# Reading a Nanobody Interface, One Mutant at a Time

The target is a DUF1642 domain-containing protein; DUF means "domain of unknown function". The binder is a nanobody, a single antibody domain that makes contact largely through three variable loops, CDR1 to CDR3. All structures and binding effects described here are computed, and none has been measured.

Target sequence: MRLYKLLKDLPTVKAGAIFKEKIKIDGTRVLKACESGRKHSILVREIDNFDEWFEPTDSINWNLKWNDTYWYIDYWGKVSCRNYTDAIIDRLNIDNGNTYHTEEECKEAHERKLAEVRLRKTSDFEPIFESEYGGWIVYFDHENRMLDCTKVFSCDRGEPVHYATKEDAERSIKENREDWLIYFGVKE

Starting nanobody sequence: QVQLQESGGGLVQPGGSLRLSCAASGRIDSDAWMSWFRQAPGKEREFVATAHRSLNFKFYADSVQGRFTVSRDNAKNTVYLQMNSLKPEDTAVYYCAIINRRGNRMIVDYWGQGTQVTVSS

Backbone model:
């Protein structure tokens, strides 16, 4: 059985999602999402440039083995490492998504998380789930290399912060520029 | 600005077929996705099918896989949805959408006005 990791976002599916390859009786290759609740199947023959979108993987990203070294954010908020021994702290780190393959990955994830926390404090707007009142979000426009904002119709909880008005989102872009760039992983 | 106009909806008996069209006015980014969503009364809008603007890359919600086929004609700036073996649960307003990447997210840039599909005896 072959597993594949999605390398770039698809409509309705985020990069990092794991797909399982199934081969039908007639030889047709199909990728099925492994995530609970995802209802997508993709025929392999309907994927141009397959290697641009999918890479083979043996396991889901967090499969640590005995004595593997991994990096994590410790109780004091510091970047630390330890060897996996199936200890309580190892299981807690895994369960909380607090395990990284390298110090650099851990530092970057930590900086992004802190920026997200600061950005969440810039708005008290709560979108109304299951309605069209999702407010305004900030995104990075890679073509023009600038921060911008857009109105969202659905209230999916995919963004760190929703703003009540366009003006509030635009103010945040101006006042919180550094944190937005850290959050999006963009260097000037 | 891009405007999307759906057509081809109507009333059909269970087991029947319909072909929806969505014509776009204006330029569509070569990396965009030309997509179909639907919304039944009292339910949230749900994904149906999508095709990449330039690549041969398409996929479907499991509920329609094997019954629906999405296709496109780039010269006419048009995406199609061939719907076969229709069931009463396919009854909904069908919306065309253009989806682009904005930062870390896929965002619907444009929605059409919708076309009604009713599957009823």
């Amino acid at each position: 059985m072959r597993l594949y990791k999605l390398l770039k976002d698809l409509p309705t599916v985020k990069a990092g999602a794991i797909f399982k390859e199934k081969i039908k009786i007639d030889g047709t290759r199909v990728l099925k999402a492994c995530e609970s609740g995802r209802k997508h199947s993709i025929l392999v023959r309907e994927i141009d440039n397959f290697d641009e979108w999918f890479e083979p993987t043996d396991s889901i990203n967090w499969n640590l083995k005995w004595n593997d070294t991994y990096w994590y954010i410790d109780y004091w908020g510091k970047v630390s490492c330890r060897n996996y021994t199936d200890a309580i702290i190892d299981r807690l780190n895994i369960d909380n998504g607090n395990t990284y393959h390298t110090e650099e990955e851990c530092k970057e994830a930590h900086e992004r998380k802190l920026a997200e926390v600061r950005l969440r404090k810039t708005s008290d707007f709560e979108p109304i789930f299951e309605s069209e009142y999702g407010g305004w979000i900030v995104y990075f426009d890679h073509e023009n290399r600038m921060l911008d904002c857009t109105k969202v119709f659905s209230c999916d909880r995919g963004e760190p912060v929703h703003y009540a008005t366009k003006e509030d989102a635009e103010r945040s872009i101006k006042e919180n520029r550094e944190d937005w760039l850290i959050y999006f992983g963009v260097k000037e | 600005q891009v405007q999307l106009q759906e057509s081809g909806g109507g009333l059909v008996q269970p087991g029947g077929s319909l072909r929806l069209s969505c014509a776009a006015s204006g330029r569509i980014d070569s990396d965009a996705w030309m997509s179909w969503f639907r919304q039944a009364p009292g339910k949230e809008r749900e994904f149906v099918a999508t095709a990449h603007r330039s690549l041969n890359f398409k996929f479907y919600a499991d509920s329609v896989q094997g019954r629906f086929t999405v296709s496109r004609d780039n010269a006419k700036n048009t995406v199609y949805l061939q719907m076969n073996s229709l069931k009463p649960e396919d009854t909904a307003v069908y919306y065309c959408a253009i989806i682009n990447r904005r930062g870390n997210r896929m965002i619907v840039d444009y929605w059409g006005q919708g076309t009604q599909v009713t599957v009823s005896s």

Residues are numbered sequentially along each chain, not by an antibody scheme.

The target site is mostly loops: D9 to T12, R38 to L43 and R45 to N49. W53 adds a helix residue, while K32 and F54 lie in strands. Greasy side chains (L10, P11, I42, I47, W53) sit among charged ones (D9, K39, E46, D48). In the starting model, the binder's W33, L55, F57 and F59 cover much of the greasy part, while its N56, K58 and D62 form hydrogen bonds around the edge.

Each mutant below is compared with the current lead, the best design up to that point.

## 1. W to D at position 33, F to I at position 57

What happens when CDR1 swaps a large aromatic for a small acid, and CDR2 swaps an aromatic for a branched aliphatic?

Prediction: the mutant is expected to be a weaker binder, so the starting design remains the current lead. There, W33 packs against the target's L10, P11 and W53, and F57 against L10, I42, I47 and W53. The mutant's own pose is uncertain, but a charged D probably suits W33's greasy surroundings poorly. The two effects can't be separated.

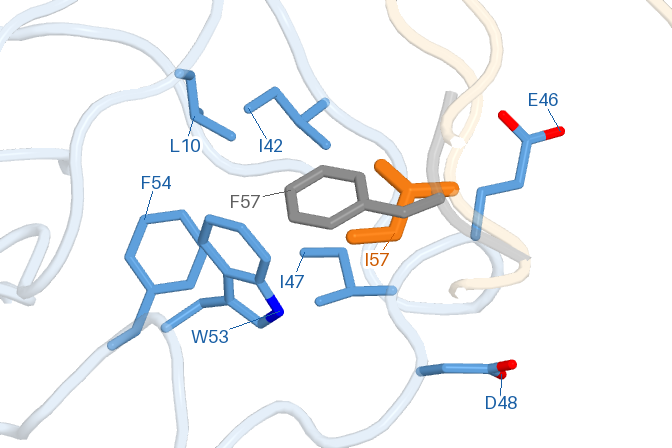
Close-up of F to I at position 57, laid onto the earlier design's pose, with the old side chain gray, the new one orange and target residues including L10, I42, I47 and W53 blue. Here and below, any dashes link polar atoms that lie close in one sampled model; the description keeps to bonds found in a majority of the models.

## 2. L to I at position 55, F to Y at position 59

Both positions are in CDR2. Does it matter if one aliphatic replaces another while a phenylalanine gains a hydroxyl?

Prediction: a large gain, and both replacements carry forward into the new current lead. Position 55 packs on the target's D48 and W53 before and after. Y59 keeps F59's packing on L10, P11, H40 and I42, and adds hydrogen bonds to T12, to both its side chain and its backbone. Those new bonds are the likelier cause, though the pair was tested together.

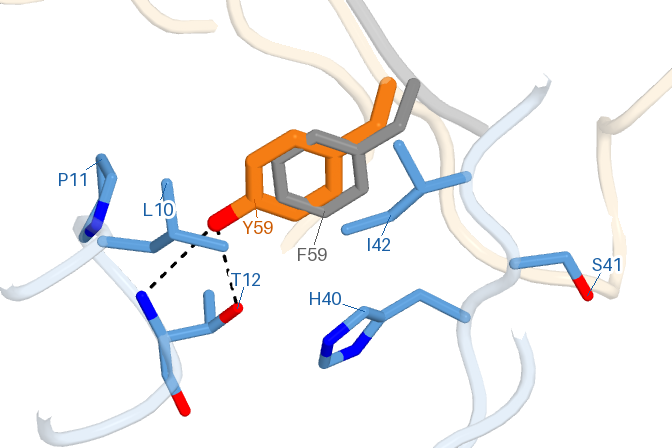
Close-up of F to Y at position 59, with the target's L10, P11, T12, H40, S41 and I42.

## 3. F to L at position 57, Y to F at position 59

Can CDR2 manage with a smaller greasy side chain at 57 and no hydroxyl at 59?

Prediction: this mutant is expected to be a much weaker binder, and the lead is unchanged. In the lead, F57 packs on the target's L10, I42, I47 and W53, while Y59 bonds to T12. F cannot make Y's side-chain hydrogen bonds, which may be part of the loss. The mutant's placement is too unsure to show more.

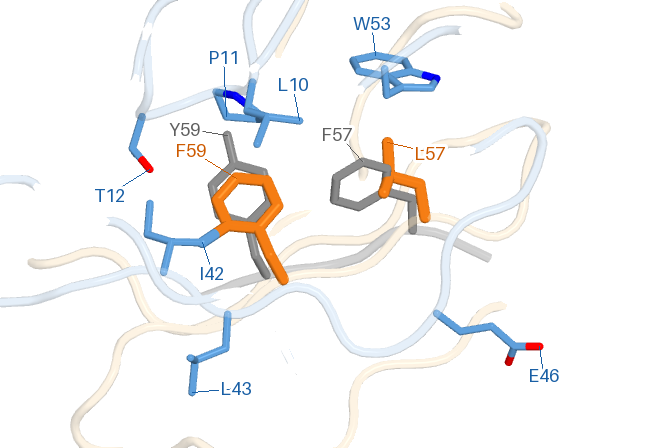
Close-up of Y to F at position 59 and F to L at position 57, with target residues including L10, P11, T12, I42 and W53.

## 4. I to S at position 55, F to L at position 57

What if two neighboring greasy positions in CDR2 both shrink, one of them also turning polar?

Prediction: binding is weakened greatly, and neither replacement is kept. I55 packed on the target's D48 and W53, whereas S55 only grazes W53. L57 holds on to I47 and W53 but loses L10 and I42. Backbone pairing from N56 to D48 and from K58 to E46 also disappears, though N56 gains a side-chain bond to D48. The smaller side chains probably leave greasy target surface uncovered.

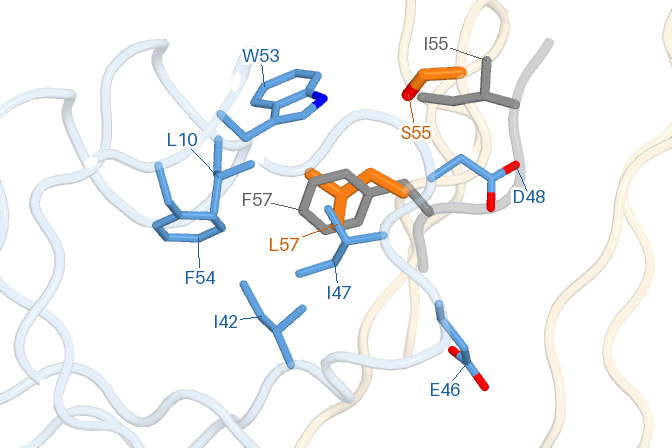
Close-up of F to L at position 57 and I to S at position 55, with target residues including L10, I42, I47, D48 and W53.

## 5. W to Y at position 33, N to K at position 56

How does the interface respond to a smaller aromatic in CDR1 and a long, positively charged side chain in CDR2?

Prediction: the effect is strongly negative, and the current lead stands. Y33 keeps P11 but gives up W33's contacts with the target's L10 and W53. K56 reaches the backbone of R45 and packs on E46 and D48, and the binder's R101 gains a bond to the backbone of D9. These new contacts don't make up for the loss, perhaps because Y33 covers less greasy surface.

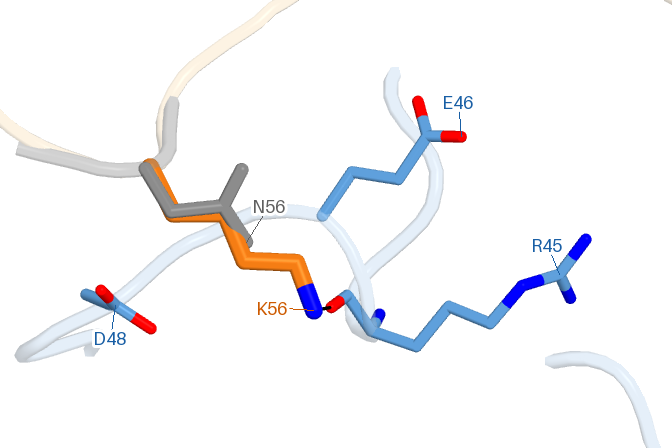
Close-up of N to K at position 56, with the target's R45, E46 and D48.

## 6. F to L at position 57, I to V at position 99

Here CDR2 trades an aromatic for an aliphatic, and CDR3 trims one carbon. Is either change noticeable?

Prediction: the mutant is expected to be a weaker binder, so the lead holds. V99 still packs on the target's P11, as I99 did. L57 keeps I47 and W53 but loses L10 and I42. The visible loss is therefore at 57, where the smaller L probably fills the space less well.

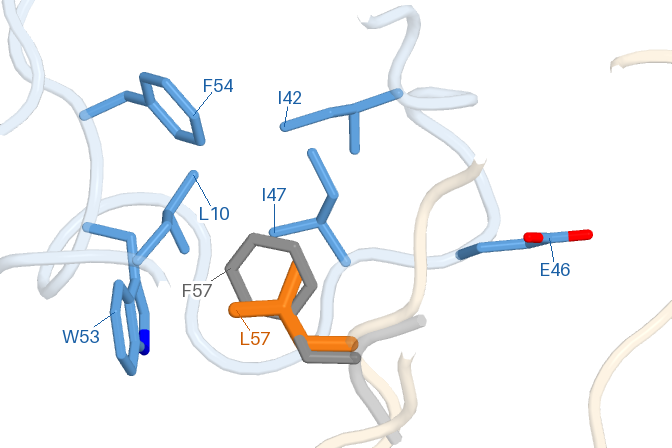
Close-up of F to L at position 57, with target residues including L10, I42, I47, W53 and F54.

## 7. T to I at position 50, I to V at position 107

Does a greasier side chain in CDR2 help when CDR3 loses a little bulk?

Prediction: a loss, with nothing carried forward. I50 does pack on the target's P11, which T50 hardly reached, and N56 now touches E46. In exchange, Y59 loses its packing on P11, and V107 drops I107's slight contacts with I137 and T150. This mixed exchange doesn't clearly explain the result.

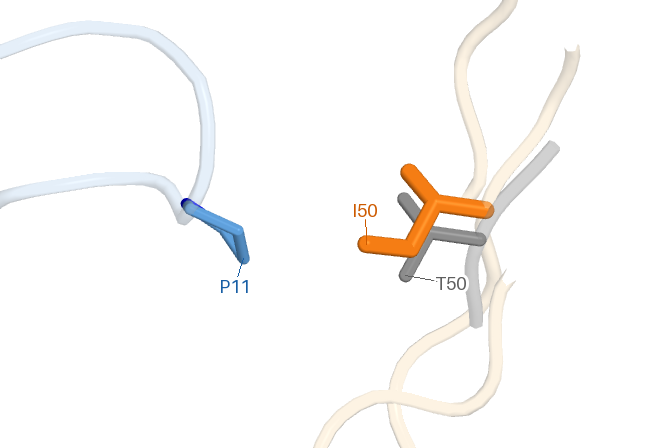
Close-up of T to I at position 50, with the target's P11.

## 8. Y to W at position 59, V to I at position 108

Would a still larger aromatic suit position 59 in CDR2, with a slightly larger aliphatic in CDR3?

Prediction: binding is weakened greatly, and the lead keeps its Y and V. Y59 packs on the target's L10, P11, H40 and I42 and bonds to T12; V108 has no lasting contact. The mutant isn't modelled dependably, so its contacts can't account for the loss. W's extra bulk may be hard to fit at 59.

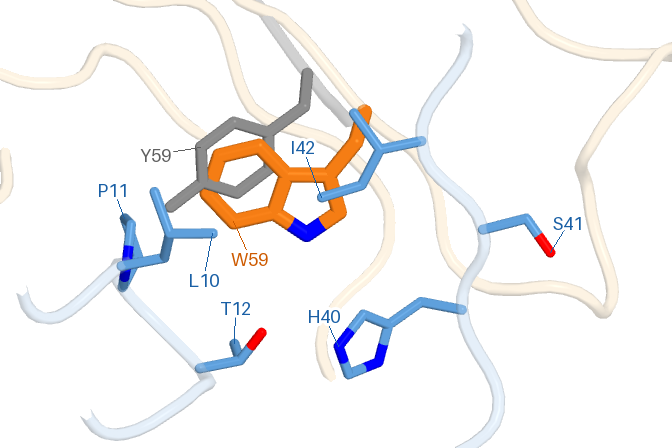
Close-up of Y to W at position 59, with target residues including L10, P11, T12, H40 and I42.

## 9. Y to D at position 59, R to W at position 102

What follows when CDR2 exchanges an aromatic for an acid, while CDR3 exchanges a positive charge for an aromatic?

Prediction: the effect is negative, and the lead is retained. D59 bonds to the target's H40 and still touches I42, but loses L10, P11 and T12. W102 loses R102's contact with Y139. Elsewhere, N56 gains E46, while D62 loses packing on H40 and a bond to the backbone of S41. A small, charged D is probably a poor partner for L10 and P11.

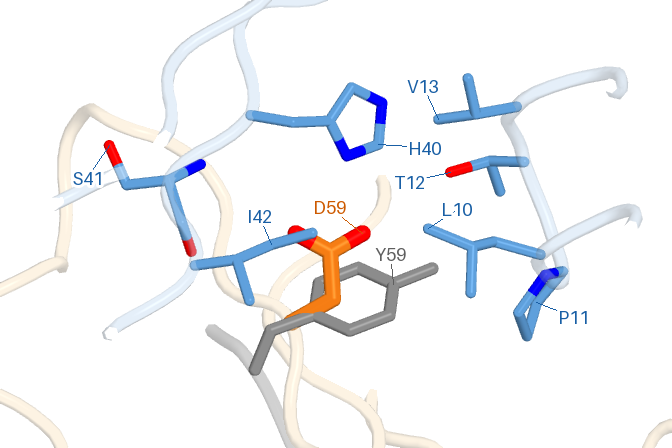
Close-up of Y to D at position 59, with target residues including L10, P11, T12, H40 and I42.

## 10. D to N at position 29, F to Y at position 57

Position 29, in CDR1, sits near the target's E143, a like charge. Does neutralizing it help, when F57 gains a hydroxyl?

Prediction: a large loss, so both replacements are dropped. Easing the repulsion near E143 doesn't rescue the mutant. F57 packs among L10, I42, I47 and W53, and the added polar group may be unwelcome there. With no reliable pose for the mutant, that remains a guess.

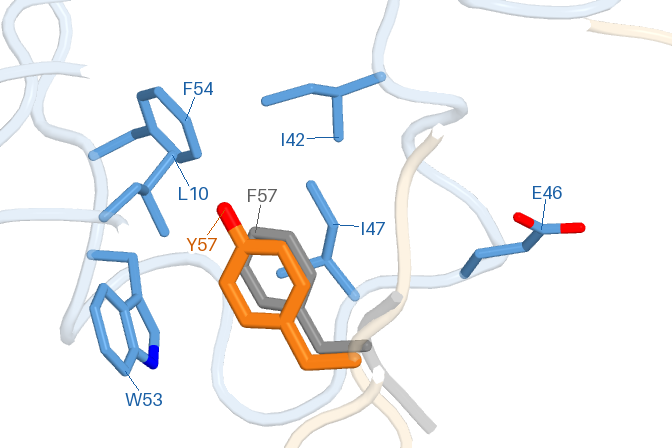
Close-up of F to Y at position 57, with target residues including L10, I42, I47, W53 and F54.

## 11. F to L at position 57, R to N at position 102

How does L at 57 fare beside a shorter, uncharged side chain in CDR3?

Prediction: this mutant is expected to be a weaker binder, and the lead does not change. L57 again keeps the target's I47 and W53 while losing L10 and I42, probably because it is smaller than F. N102 loses Y139. K58 gives up its backbone pairing with E46, although N56 gains packing on E46 and D62 a bond to the backbone of H40.

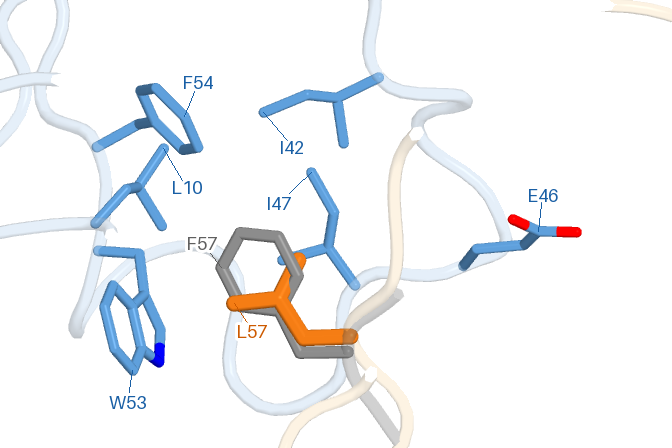
Close-up of F to L at position 57, with target residues including L10, I42, I47, W53 and F54.

## 12. I to E at position 55, Y to D at position 59

Can CDR2 accept two acids in place of an aliphatic and an aromatic?

Prediction: binding is weakened greatly, and the lead stays as it was. I55 packs on the target's D48 and W53, so E55 would likely bring a negative charge close to another one. Y59's packing and its bonds to T12 are also at stake, but the modelled pose is too uncertain to trace what replaces them.

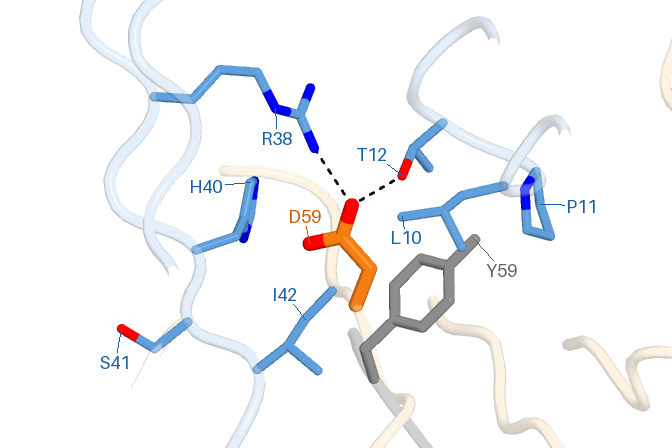
Close-up of Y to D at position 59, with target residues including L10, P11, T12, H40 and I42.

## 13. K to R at position 58, Y to F at position 59

If position 58 keeps its positive charge, what does removing the hydroxyl at 59 do?

Prediction: a loss, and the lead keeps K58 and Y59. R58 retains the backbone pairing and salt bridge with the target's E46, though not K58's packing on it. F59 keeps every packing contact but loses both bonds to T12. Those missing bonds are a plausible cause, with a possible share from 58.

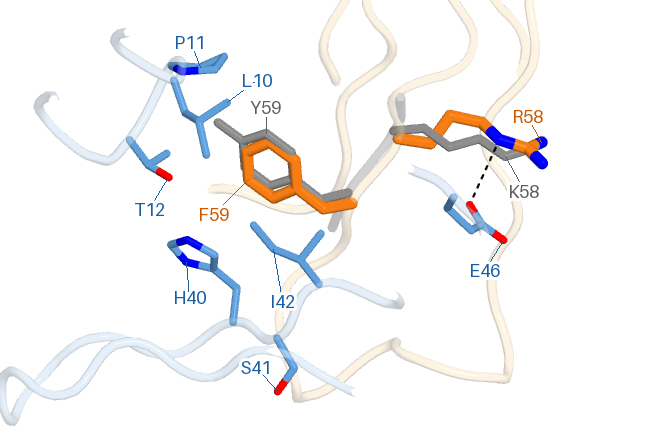
Close-up of Y to F at position 59 and K to R at position 58, with target residues including L10, P11, T12, H40 and E46.

## 14. S to G at position 54, N to Y at position 56

CDR2 now loses a small side chain at 54 and gains a large aromatic at 56. What does the exchange bring?

Prediction: the mutant is expected to be a stronger binder, and both replacements join the current lead. Position 54 has no lasting target contact either way. Y56 keeps the backbone pairing with D48, and its side chain adds a bond to E46 and packing on it. N56's other backbone bond to D48 is lost. Y's greater reach probably helps, though G54 may contribute.

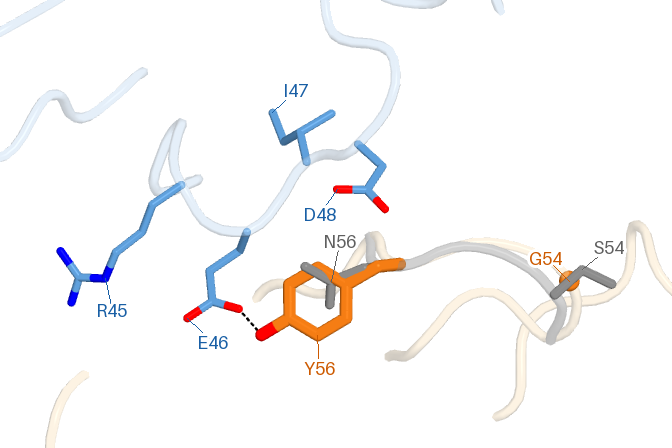
Close-up of N to Y at position 56 and S to G at position 54, with the target's R45, E46, I47 and D48.

## 15. M to P at position 106, V to L at position 108

Both positions are in CDR3. What do a rigid proline and a slightly larger aliphatic do there?

Prediction: a gain, and P106 and L108 enter the new current lead. Yet M106 had packed on the target's D9, L10 and P11, while P106 touches nothing steadily, and position 108 has no lasting contact before or after. The binder shifts on the target, and F57 gains F54. The contacts don't fully explain the improvement.

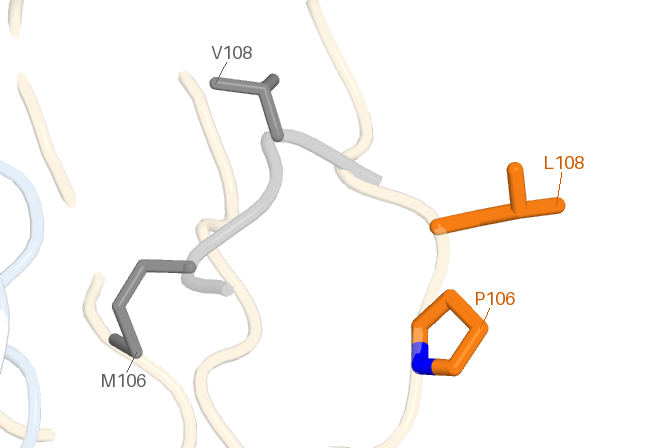
Close-up of M to P at position 106 and V to L at position 108, the old binder laid onto the new pose; no target residue is close enough to be drawn.

## 16. Y to N at position 56, Y to F at position 59

Does the shifted pose still depend on the two CDR2 tyrosines?

Prediction: binding is weakened, so both tyrosines stay in the lead. N56 loses the side-chain bond to the target's E46 and the packing on it, but regains a backbone bond to D48. F59 keeps its packing and loses both bonds to T12, while I55 gains contact with D48. Fewer side-chain hydrogen bonds probably account for the loss, with the two shares unknown.

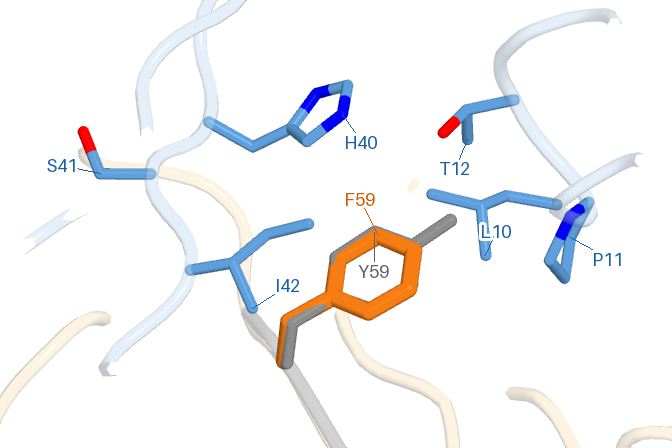
Close-up of Y to F at position 59, with target residues including L10, P11, T12, H40 and I42.

## 17. F to I at position 57, R to L at position 101

Can a greasy side chain in CDR3 offset a smaller one in CDR2?

Prediction: the effect is strongly negative, and the lead is unaltered. L101 keeps the target's D9 and adds L10 and P11, but I99 loses P11. I57 retains only I47 and W53, losing L10, I42 and F54. The smaller I probably leaves a gap that L101 doesn't make good.

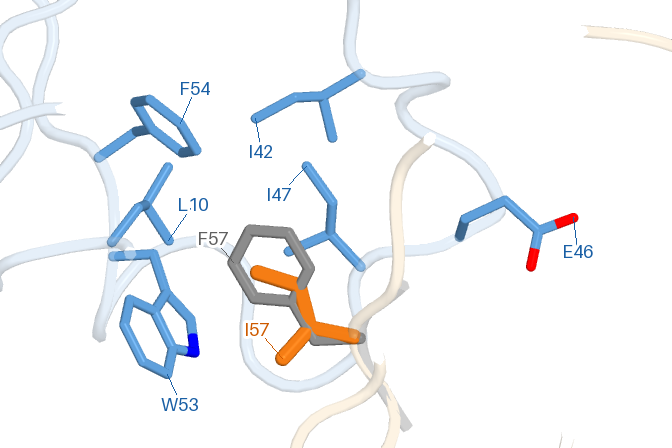
Close-up of F to I at position 57, with target residues including L10, I42, I47, W53 and F54.

## 18. Y to N at position 56, L to V at position 108

What if 56 and 108 both go back to their starting residues?

Prediction: a large loss, and the lead keeps Y56 and L108. N56 again trades the side-chain bond and packing on the target's E46 for a backbone bond to D48. Position 108 touches nothing steadily in either form. Losing Y56's reach is a likely contributor, but any indirect effect of 108 remains hidden.

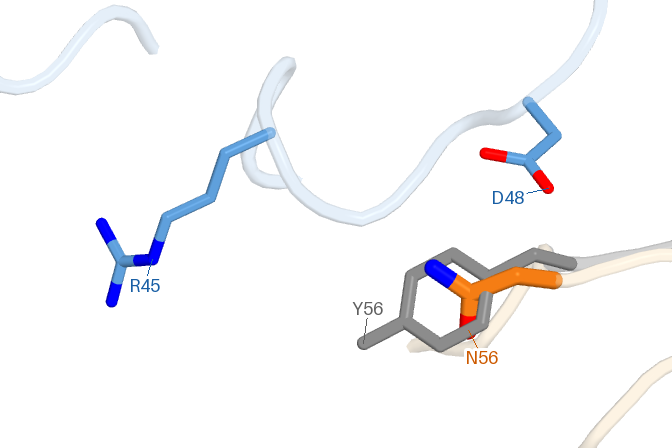
Close-up of Y to N at position 56, the old binder laid onto the new pose, with the target's R45 and D48.

## The final design

The best design is the lead from trial 15. It carries I55, Y59, G54, Y56, P106 and L108, and is predicted to bind far more strongly than the start.

Final nanobody sequence: QVQLQESGGGLVQPGGSLRLSCAASGRIDSDAWMSWFRQAPGKEREFVATAHRGIYFKYYADSVQGRFTVSRDNAKNTVYLQMNSLKPEDTAVYYCAIINRRGNRPILDYWGQGTQVTVSS

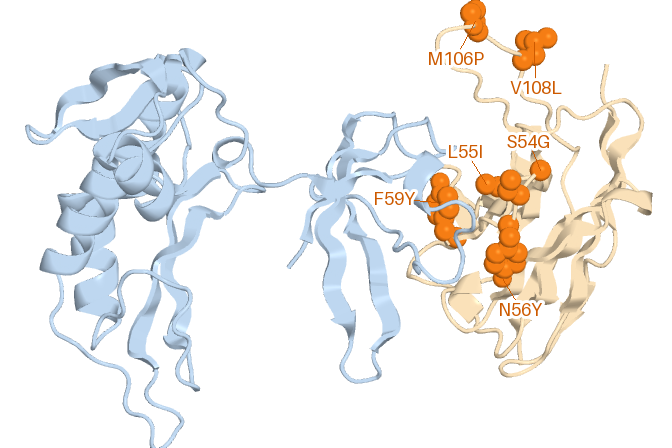
The whole final complex, with the target pale blue, the binder pale orange and the side chains that differ from the start shown as orange spheres.

## What this target wants from a binder

The predictions favor a CDR2 that carries most of the interface. Position 57 wants F: the target's L10, I42, I47 and W53 surround it, and I, L and Y all appear only in weaker mutants, though always with a second replacement. Position 59 favors Y, which combines greasy packing with hydrogen bonds to T12; F, W and D each appear in losing pairs.

Position 56 favors Y, whose side chain reaches E46, over N or K. Position 55 suits an aliphatic facing W53, and the mutants with S or E there do much worse. At 58, a positive charge answers E46, with K the safer choice.

In CDR1, position 33 favors W against L10, P11 and W53; mutants with D or Y are weaker. In the framework, D62 is worth keeping for its bonds to K39 and S41. CDR3 is harder to read: P106 and L108 arrive with a gain that their contacts don't explain.

What to avoid, on these predictions, is shrinking the greasy core, placing acids at 33, 55 or 59, or expecting a new contact elsewhere to repay a loss at 57. Since every mutant pairs two replacements, these lessons are strongest where a pattern recurs, as at 57 and 59, and more tentative elsewhere.